The target is a DUF86 domain-containing protein from Lactobacillales, or possibly one domain of it. Its binding site is a mostly helical surface, where a patch of phenylalanines and isoleucines is bordered by polar and charged side chains.

Target sequence: MRSQSLETDIAYLKDMVLYLDKAVAVLDKARRYNLPLDDDMVVDSIAMNLGQVGEQLSLGKLSEEVKQKYSDRINWVQIKGFRNFIYHNYSNLNFKIVEGILKESVPKTKESLYSIIRELEGEL

Starting design, a 65-residue minibinder: SKEEKKKELREEAQGKAARLIFDKEPGKKNYSAEEIEEIMERLAEAVDDDNDELVEEILEDVENN

Predicted structure:
Amino acid sequence: MRSQSLETDIAYLKDMVLYLDKAVAVLDKARRYNLPLDDDMVVDSIAMNLGQVGEQLSLGKLSEEVKQKYSDRINWVQIKGFRNFIYHNYSNLNFKIVEGILKESVPKTKESLYSIIRELEGEL
Amino acid sequence: SKEEKKKELREEAQGKAARLIFDKEPGKKNYSAEEIEEIMERLAEAVDDDNDELVEEILEDVENN
């Protein structure tokens, strides 16, 4: 009765992790090369990667079945809402908006995503 | 300058709100893109008005709802 394969859902979850890692990697690279952290290119690159995390939750991507099953571990709605905010306001973003997410939110979100991925992979 | 300090204070408040919103626990209030924009605008206005009490009230509401 699944509308989508478990493998496809796992791939979207892994893409969410990938984009979180890419966002952190931009910050790490900017620090390593002593780039101004408030540089528009740095901020925009981080923001686009964070927006791509929520993009995996769009209609036709990560299944509603997975979102419902794990609704107590991740606030899927709010991650999608933040992606929409980023895409509507990217020219007005500042480094402090993205910094808070990278420092405080990414580690917790990745841990939750990995726990879900492990469970789904065990169902294969 | 005074304008630069205001810009820094706006961004600090908005950054804290962004973290709290992204981290919203399941079952708590979710914010649409438009509501997030409004929160960011309200924070900026409160900072411009030197209304620290309102800044703290907005952030507390985001965190607790």
């Amino acid at each position: 009765m699944r509308s989508q394969s478990l493998e496809t859902d796992i791939a979207y979850l892994k893409d969410m992790v990938l984009y979180l890692d890419k966002a952190v990697a931009v910050l790490d690279k900017a620090r390593r090369y002593n780039l101004p952290l408030d540089d528009d290119m740095v901020v925009d690159s981080i923001a686009m990667n964070l927006g791509q995390v929520g993009e995996q939750l769009s209609l036709g991507k990560l299944s509603e079945e997975v979102k419902q099953k794990y609704s107590d571990r991740i606030n899927w709605v709010q991650i999608k809402g933040f992606r929409n905010f980023i895409y509507h306001n990217y020219s007005n973003l500042n480094f402090k908006i993205v910094e808070g997410i990278l420092k405080e939110s990414v580690p917790k979100t990745k841990e939750s995503l990995y726990s879900i991925i492990r469970e789904l992979e065990g169902e294969l | 300058s005074k304008e630069e300090k205001k810009k820094e204070l706006r961004e600090e408040a908005q950054g804290k709100a962004a973290r709290l919103i992204f981290d919203k626990e399941p079952g708590k209030k979710n914010y649409s893109a438009e509501e997030i924009e409004e929160i960011m605008e309200r924070l900026a206005e409160a900072v411009d008005d030197d209304n620290d009490e309102l800044v703290e009230e907005i952030l507390e509401d985001v965190e607790n709802n």

All structures and outcomes here came from computer prediction, and none was measured in an experiment.

At the start, the binder's first helix lay against target Phe82, Ile97 and Ile101. The following loop ran past target Asn75 and Gln78, and the second helix covered target Phe85. Each round altered the best design so far, called the baseline.

The first round changed Pro26 to Gln in the binder's loop, where the proline rested against target Ser71, Asp72, Ile74 and Asn75. Modelled with the target, the variant was seemingly a far weaker binder. It could not be placed reliably, so its contacts were unknown. Proline restricts the backbone, and may have held the loop in a shape that fitted this surface.

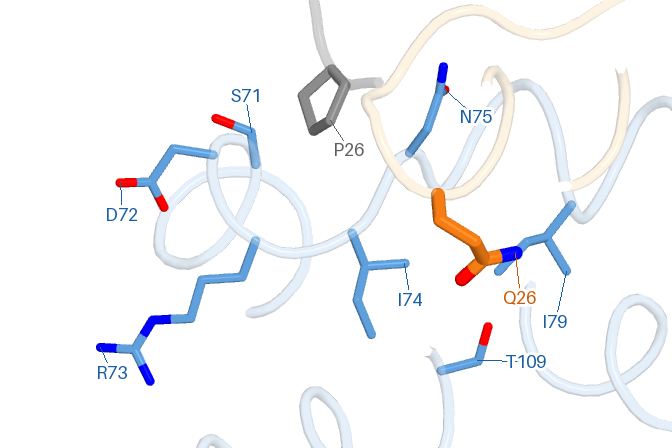
Pro26 to Gln, overlaid on the baseline pose, with the old side chain gray, the new one orange and target residues, including Asp72, Ile74 and Asn75, blue. These views use one predicted model apiece and draw its polar contacts as dashes; the text counts only contacts that most of the models share.

Round two changed Glu11 to Gln and Lys16 to Leu in the binder's first helix. Glu11 touched target Asn94 and Lys96, while Lys16 had no steady partner on the target. Computed against the baseline, the outcome was strongly negative for binding. No dependable pose emerged, leaving no contacts to show which substitution was responsible.

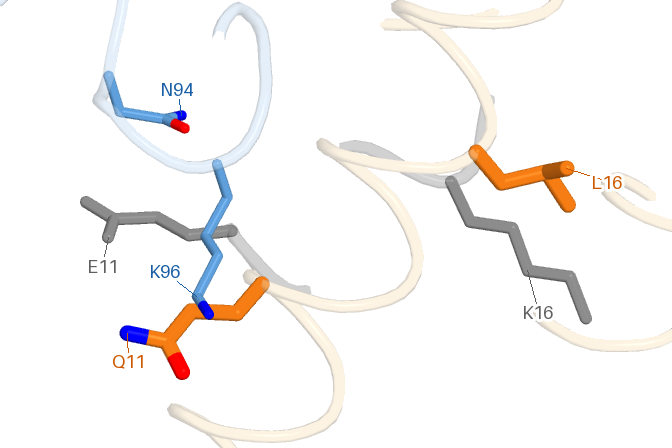
Glu11 to Gln and Lys16 to Leu, overlaid on the baseline pose near target Asn94 and Lys96.

Round three paired Ile21 to Leu in the first helix with Glu37 to Lys in the second. Ile21 touched target Gln78, and Glu37 lay against target Phe85 and Asn89, hydrogen bonding to the latter. The predicted grip on the target tightened, and the pair entered the baseline. Leu21 reached target Phe82 and made a backbone hydrogen bond to Gln78, while Lys37 kept both neighbours without the hydrogen bond. Leucine's different branching may have suited the aromatic patch, but neither substitution was tested alone.

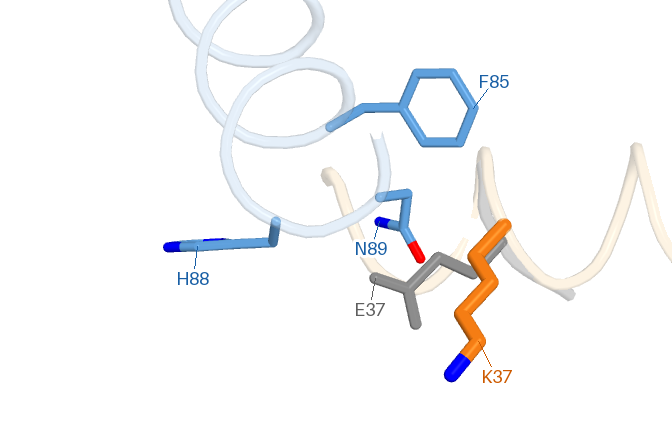
Glu37 to Lys beside target Phe85, His88 and Asn89.

Round four changed Phe22 to Pro, at the end of the first helix, and Lys24 to Gly in the loop. Phe22 sat among target Leu20, Phe82, Ile101 and Ser105; Lys24 touched target Gln78 and made a backbone hydrogen bond to Asn75. In a word, the prediction was worse, and by a wide margin. The binder found no trustworthy placement. Proline would remove a large nonpolar ring and could distort the helix, although the glycine might also have contributed.

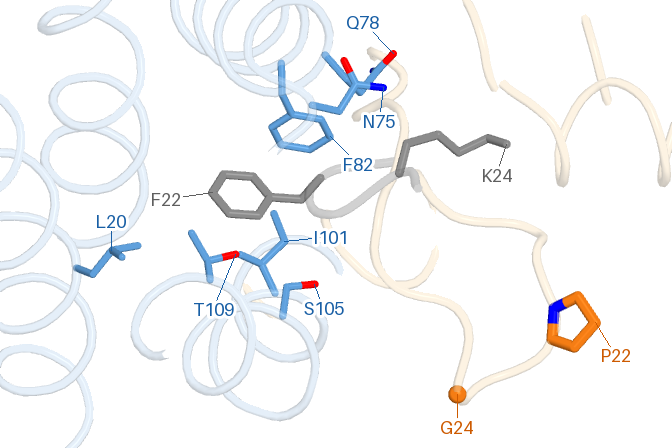
Phe22 to Pro and Lys24 to Gly, overlaid on the baseline pose near target Asn75, Gln78, Phe82 and Ile101.

Round five combined Arg19 to Lys in the first helix with Asn30 to His in the loop. Arg19 lay on target Gly100 and Glu104, with a backbone hydrogen bond to Ser105; Asn30 touched target Val77 and hydrogen bonded to Asn75. The modelled complex was likely much looser than the baseline's. Lys19 gained a salt bridge to target Glu104, but His30 lost the bond to Asn75, and neighbouring loop contacts shifted. Disturbing the loop may have cost more than the exposed salt bridge returned.

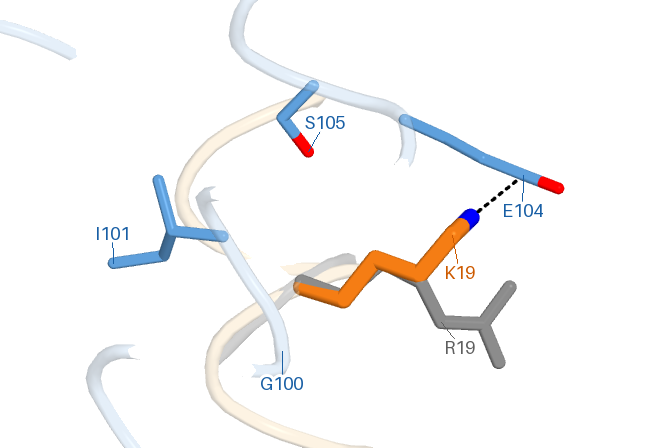
Arg19 to Lys beside target Gly100, Glu104 and Ser105.

Round six changed only Phe22 to Arg, replacing the ring that met target Leu20, Phe82, Ile101 and Ser105. In the model, this variant appeared to bind far more weakly. Arg22 hydrogen bonded to the target backbone at Ile101 and Lys103 but no longer reached target Leu20, and binder Ala18 and Arg19 also lost contacts. The new bonds probably could not repay the cost of moving a charge from water into a largely nonpolar pocket.

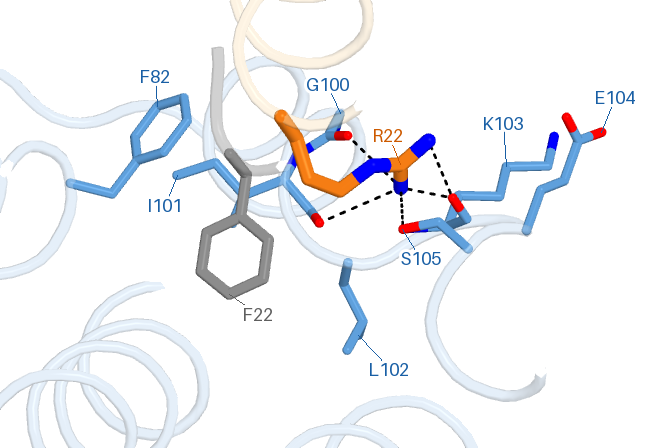
Phe22 to Arg among target Phe82, Ile101, Lys103 and Ser105.

Round seven made Glu11 to Gln alone, at the position touching target Asn94 and Lys96. Against the baseline, the computed outcome was flat for binding, and the substitution was not kept. Gln11 held both contacts, so the negative charge seemed dispensable. This suggested that round two had suffered from Lys16 to Leu or from the combination, though the baseline had since changed.

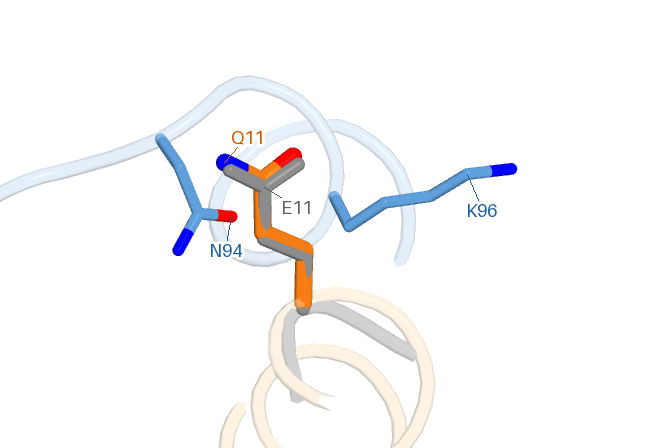
Glu11 to Gln beside target Asn94 and Lys96.

Round eight changed Arg19 to Gln and Asp23 to Ala. Arg19 still lay across target Gly100 and Glu104, while Asp23, at the start of the loop, hydrogen bonded to target Ser105. The modelled grip tightened, and both substitutions were carried forward. Gln19 kept the arginine's contacts and added a hydrogen bond to target Glu104, while Ala23 only grazed target Ile79 and Thr109. Removing an acid near the nonpolar pocket may have helped, but the two effects could not be separated.

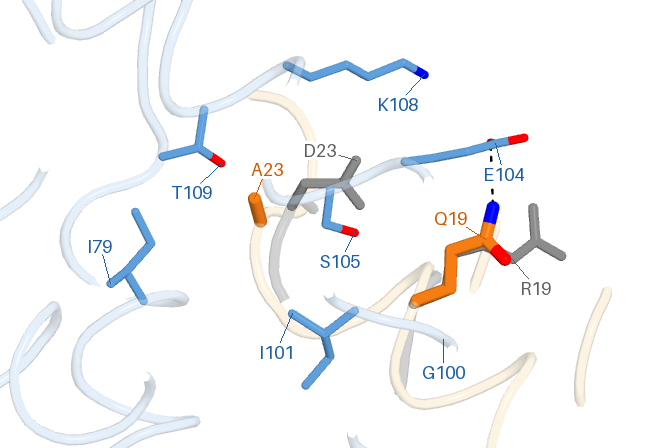
Arg19 to Gln and Asp23 to Ala near target Ile79, Glu104, Ser105 and Thr109.

Round nine changed Ala18 to Gln, where the first helix faced target Phe82, Ile97 and Ile101. Put briefly, predicted binding was much worse. Gln18 reached target Phe85 but lost Ile101, and binder Gln14 let go of target Asn94 and Ile97. A longer, polar side chain probably crowded a snug hydrophobic spot and displaced the helix.

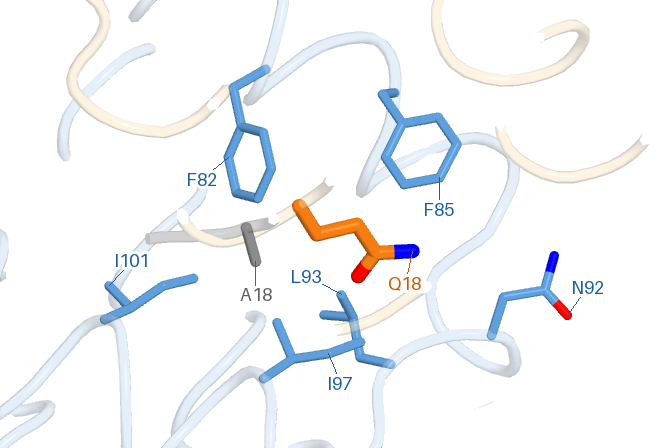
Ala18 to Gln among target Phe82, Phe85, Ile97 and Ile101.

Round ten paired Glu12 to Trp with Lys37 to Tyr. Glu12, in the first helix, formed a salt bridge with target Lys96, and Lys37 rested on target Phe85 and Asn89. The predicted complex was likely looser than the baseline's. Trp12 merely brushed target Lys96, whereas Tyr37 kept the same partners. The lost charge pair was a plausible cause, though binder Gln19 also lost its bond to target Glu104.

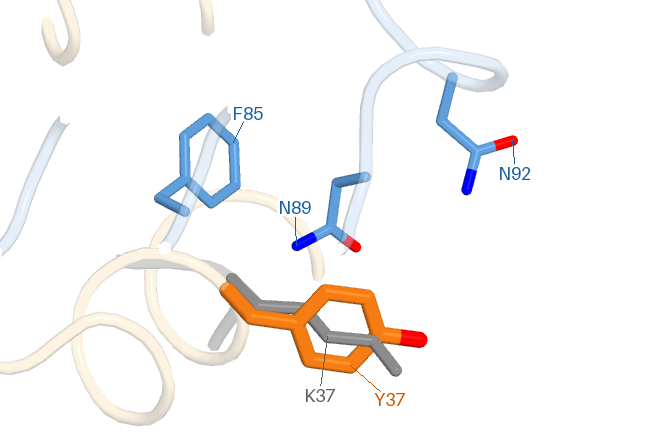
Lys37 to Tyr beside target Phe85, Asn89 and Asn92.

Round eleven changed Ala18 to Gly and Ala23 to Arg. Ala18 nestled against target Phe82, Ile97 and Ile101, while Ala23 only skimmed target Ile79 and Thr109. As modelled, the variant seemed a much weaker binder, and its position on the target was uncertain. Glycine could have removed useful packing and destabilised the helix, or arginine could have been too bulky beside the pocket.

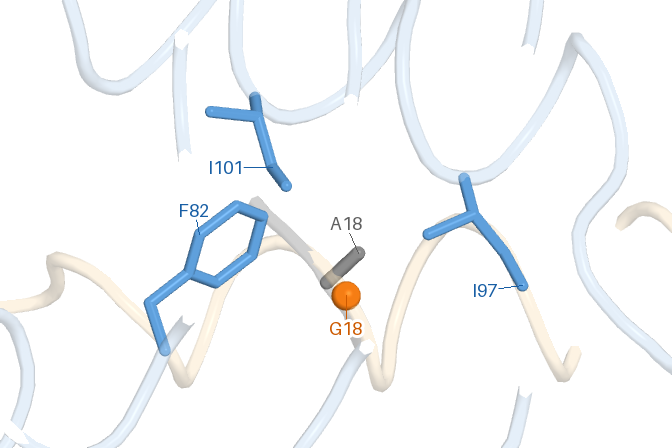
Ala18 to Gly with target Phe82, Ile97 and Ile101.

Round twelve changed Asp49 to Asn, at a second-helix position with no lasting contact with the target. The computed effect on binding was flat, so the baseline stood. Asn49 also stayed clear of the target, which probably explained why removing the charge mattered so little.

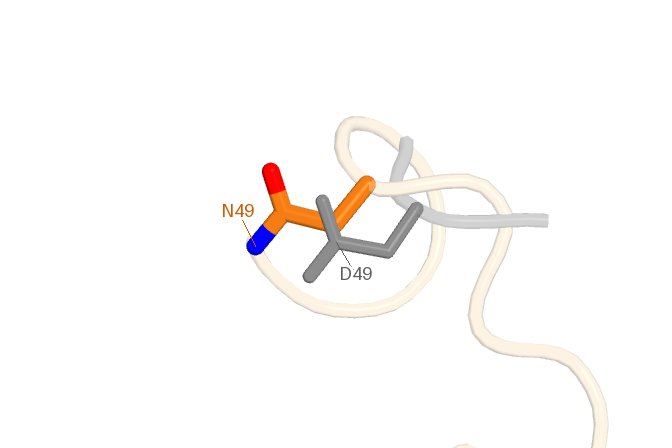
Asp49 to Asn, with no target residue near enough to draw.

Round thirteen changed Gln19 to Met, replacing a side chain that lay on target Gly100 and Glu104 and hydrogen bonded to the latter. The predicted grip neither tightened nor loosened, and glutamine stayed. Met19 preserved the packing and the backbone hydrogen bond to target Ser105 without bonding to Glu104. That side-chain bond therefore seemed unnecessary when another flexible residue filled the space.

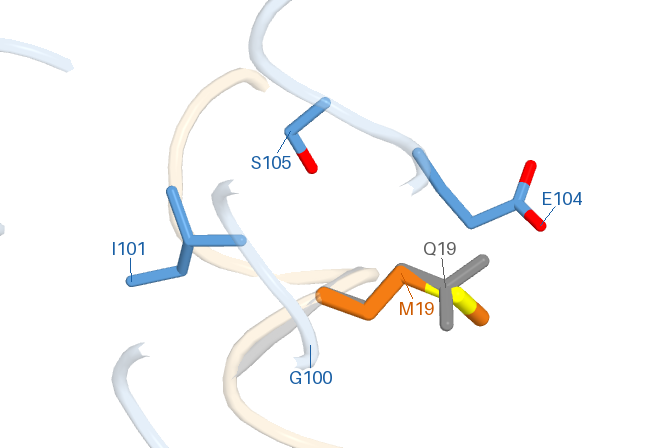
Gln19 to Met beside target Gly100, Glu104 and Ser105.

Round fourteen combined Glu12 to Lys with Leu21 to Phe. Glu12 paired with target Lys96, while Leu21 touched target Phe82 and made a backbone hydrogen bond to Gln78. The word for this prediction was worse. Lys12 scarcely met target Lys96, and Phe21 kept Phe82 but lost the bond to Gln78. Repulsion between the lysines or the bulkier ring could have been responsible.

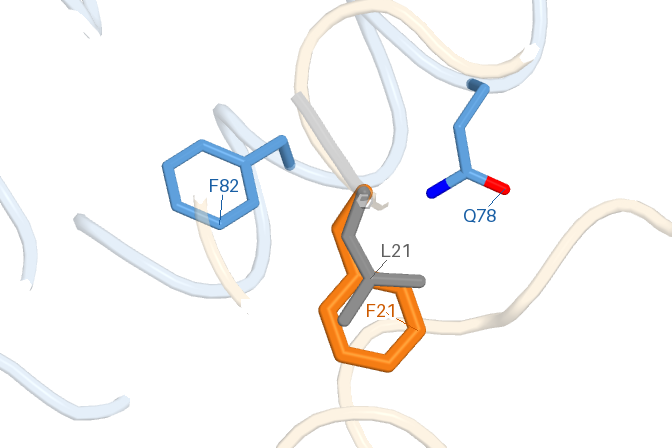
Leu21 to Phe beside target Gln78 and Phe82.

Round fifteen made Lys24 to Gly alone; by then this loop lysine leaned only on target Gln78. The computed complex was likely tighter, and the variant became the baseline. Gly24 hardly touched the target, but binder Phe22 gained contact with target Val53 and binder Tyr31 with target Gln78, while binder Ala18 and Gln19 gave up some contacts. Glycine's backbone freedom may have let the ring of Phe22 settle deeper. In hindsight, proline was the likelier problem in round four.

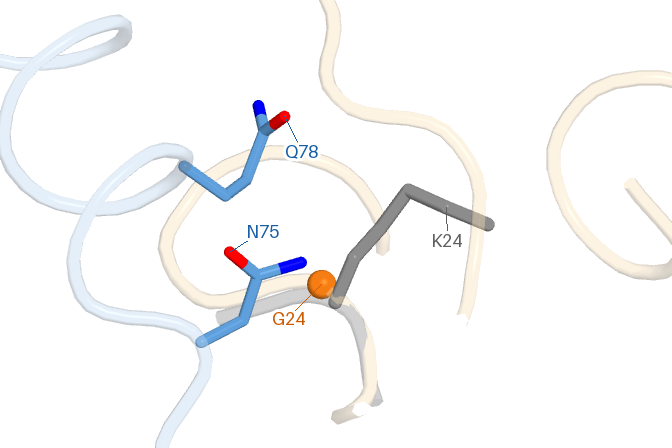
Lys24 to Gly near target Asn75 and Gln78.

Round sixteen changed Gln19 to Tyr and Lys29 to Thr. Gln19 lay on target Gly100 and Glu104, and Lys29, in the loop, lightly brushed target Asn75 and Gln78. Modelled in the complex, the variant looked a far weaker binder. Tyr19 retained only target Glu104, and Thr29 just grazed Gln78. A rigid ring may have fitted poorly over target Gly100, though threonine could also have altered the loop.

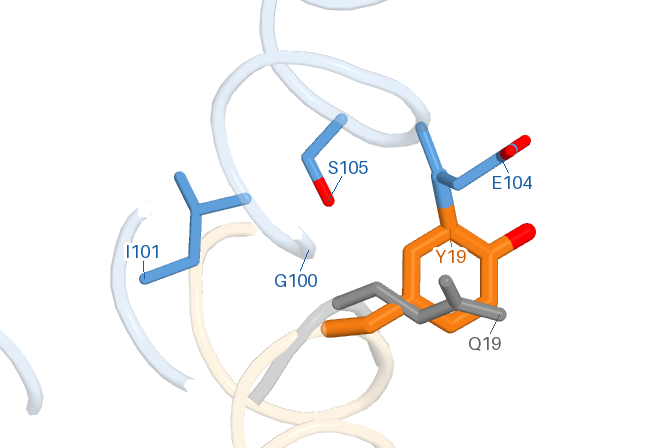
Gln19 to Tyr beside target Gly100, Glu104 and Ser105.

Round seventeen paired Gln14 to Asn in the first helix with Tyr31 to Asn in the loop. Gln14 hydrogen bonded to target Asn94 and touched Ile97; Tyr31 met target Gln78 through packing and a backbone hydrogen bond. The predicted grip loosened greatly. Asn31 kept that bond and added another to target Gln78, but Asn14 made no steady contact, and binder Glu11 lost target Asn94 and Lys96. Asn14, one carbon shorter than glutamine, may have released that end of the helix, although losing the tyrosine ring could also have mattered.

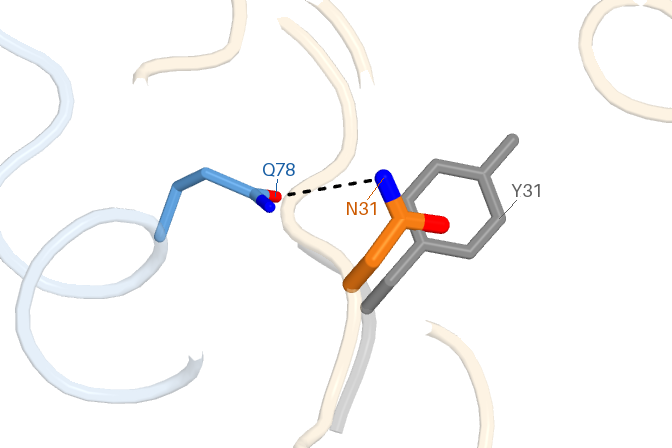
Tyr31 to Asn beside target Gln78.

The best design overall came from round fifteen and was predicted to bind far better than the start. It carried Arg19 to Gln, Ile21 to Leu, Asp23 to Ala, Lys24 to Gly and Glu37 to Lys.

Final sequence: SKEEKKKELREEAQGKAAQLLFAGEPGKKNYSAEEIKEIMERLAEAVDDDNDELVEEILEDVENN

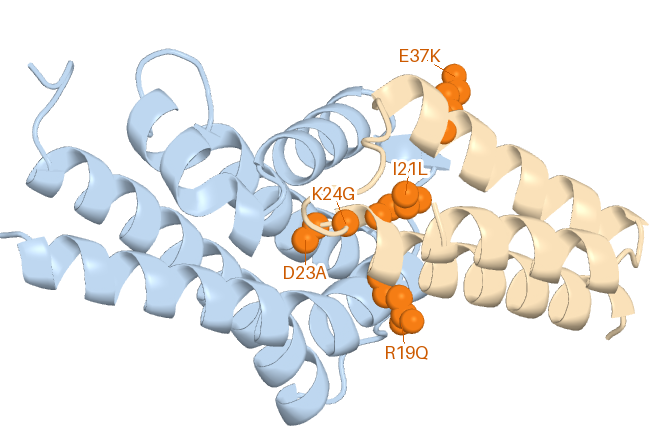
The final complex, with the target pale blue, the binder pale orange and side chains that differ from the start as orange spheres.

The predictions favored a closely fitted nonpolar centre. Binder Phe22 filled a pocket of target Leu20, Leu50, Val53, Phe82, Ile101 and Ser105, flanked by small binder Ala18 on target Ile97 and Ile101, and binder Leu21 on target Phe82. Binder Ala33, Ile36, Lys37 and Met40 covered target Phe85, though of these only position 37 was varied.

Around that centre, the favored design kept polar partners: binder Glu12 for target Lys96, Gln14 for target Asn94 and Asn30 for target Asn75, each tested only in paired substitutions. Binder position 19 accepted flexible glutamine or methionine, and the loop did best with small residues at 23 and 24 and proline at 26. The predictions argued most directly against a positive charge at 22, a long polar side chain at 18 and giving up Pro26, and they showed that an extra hydrogen bond or salt bridge was no guarantee of a better design.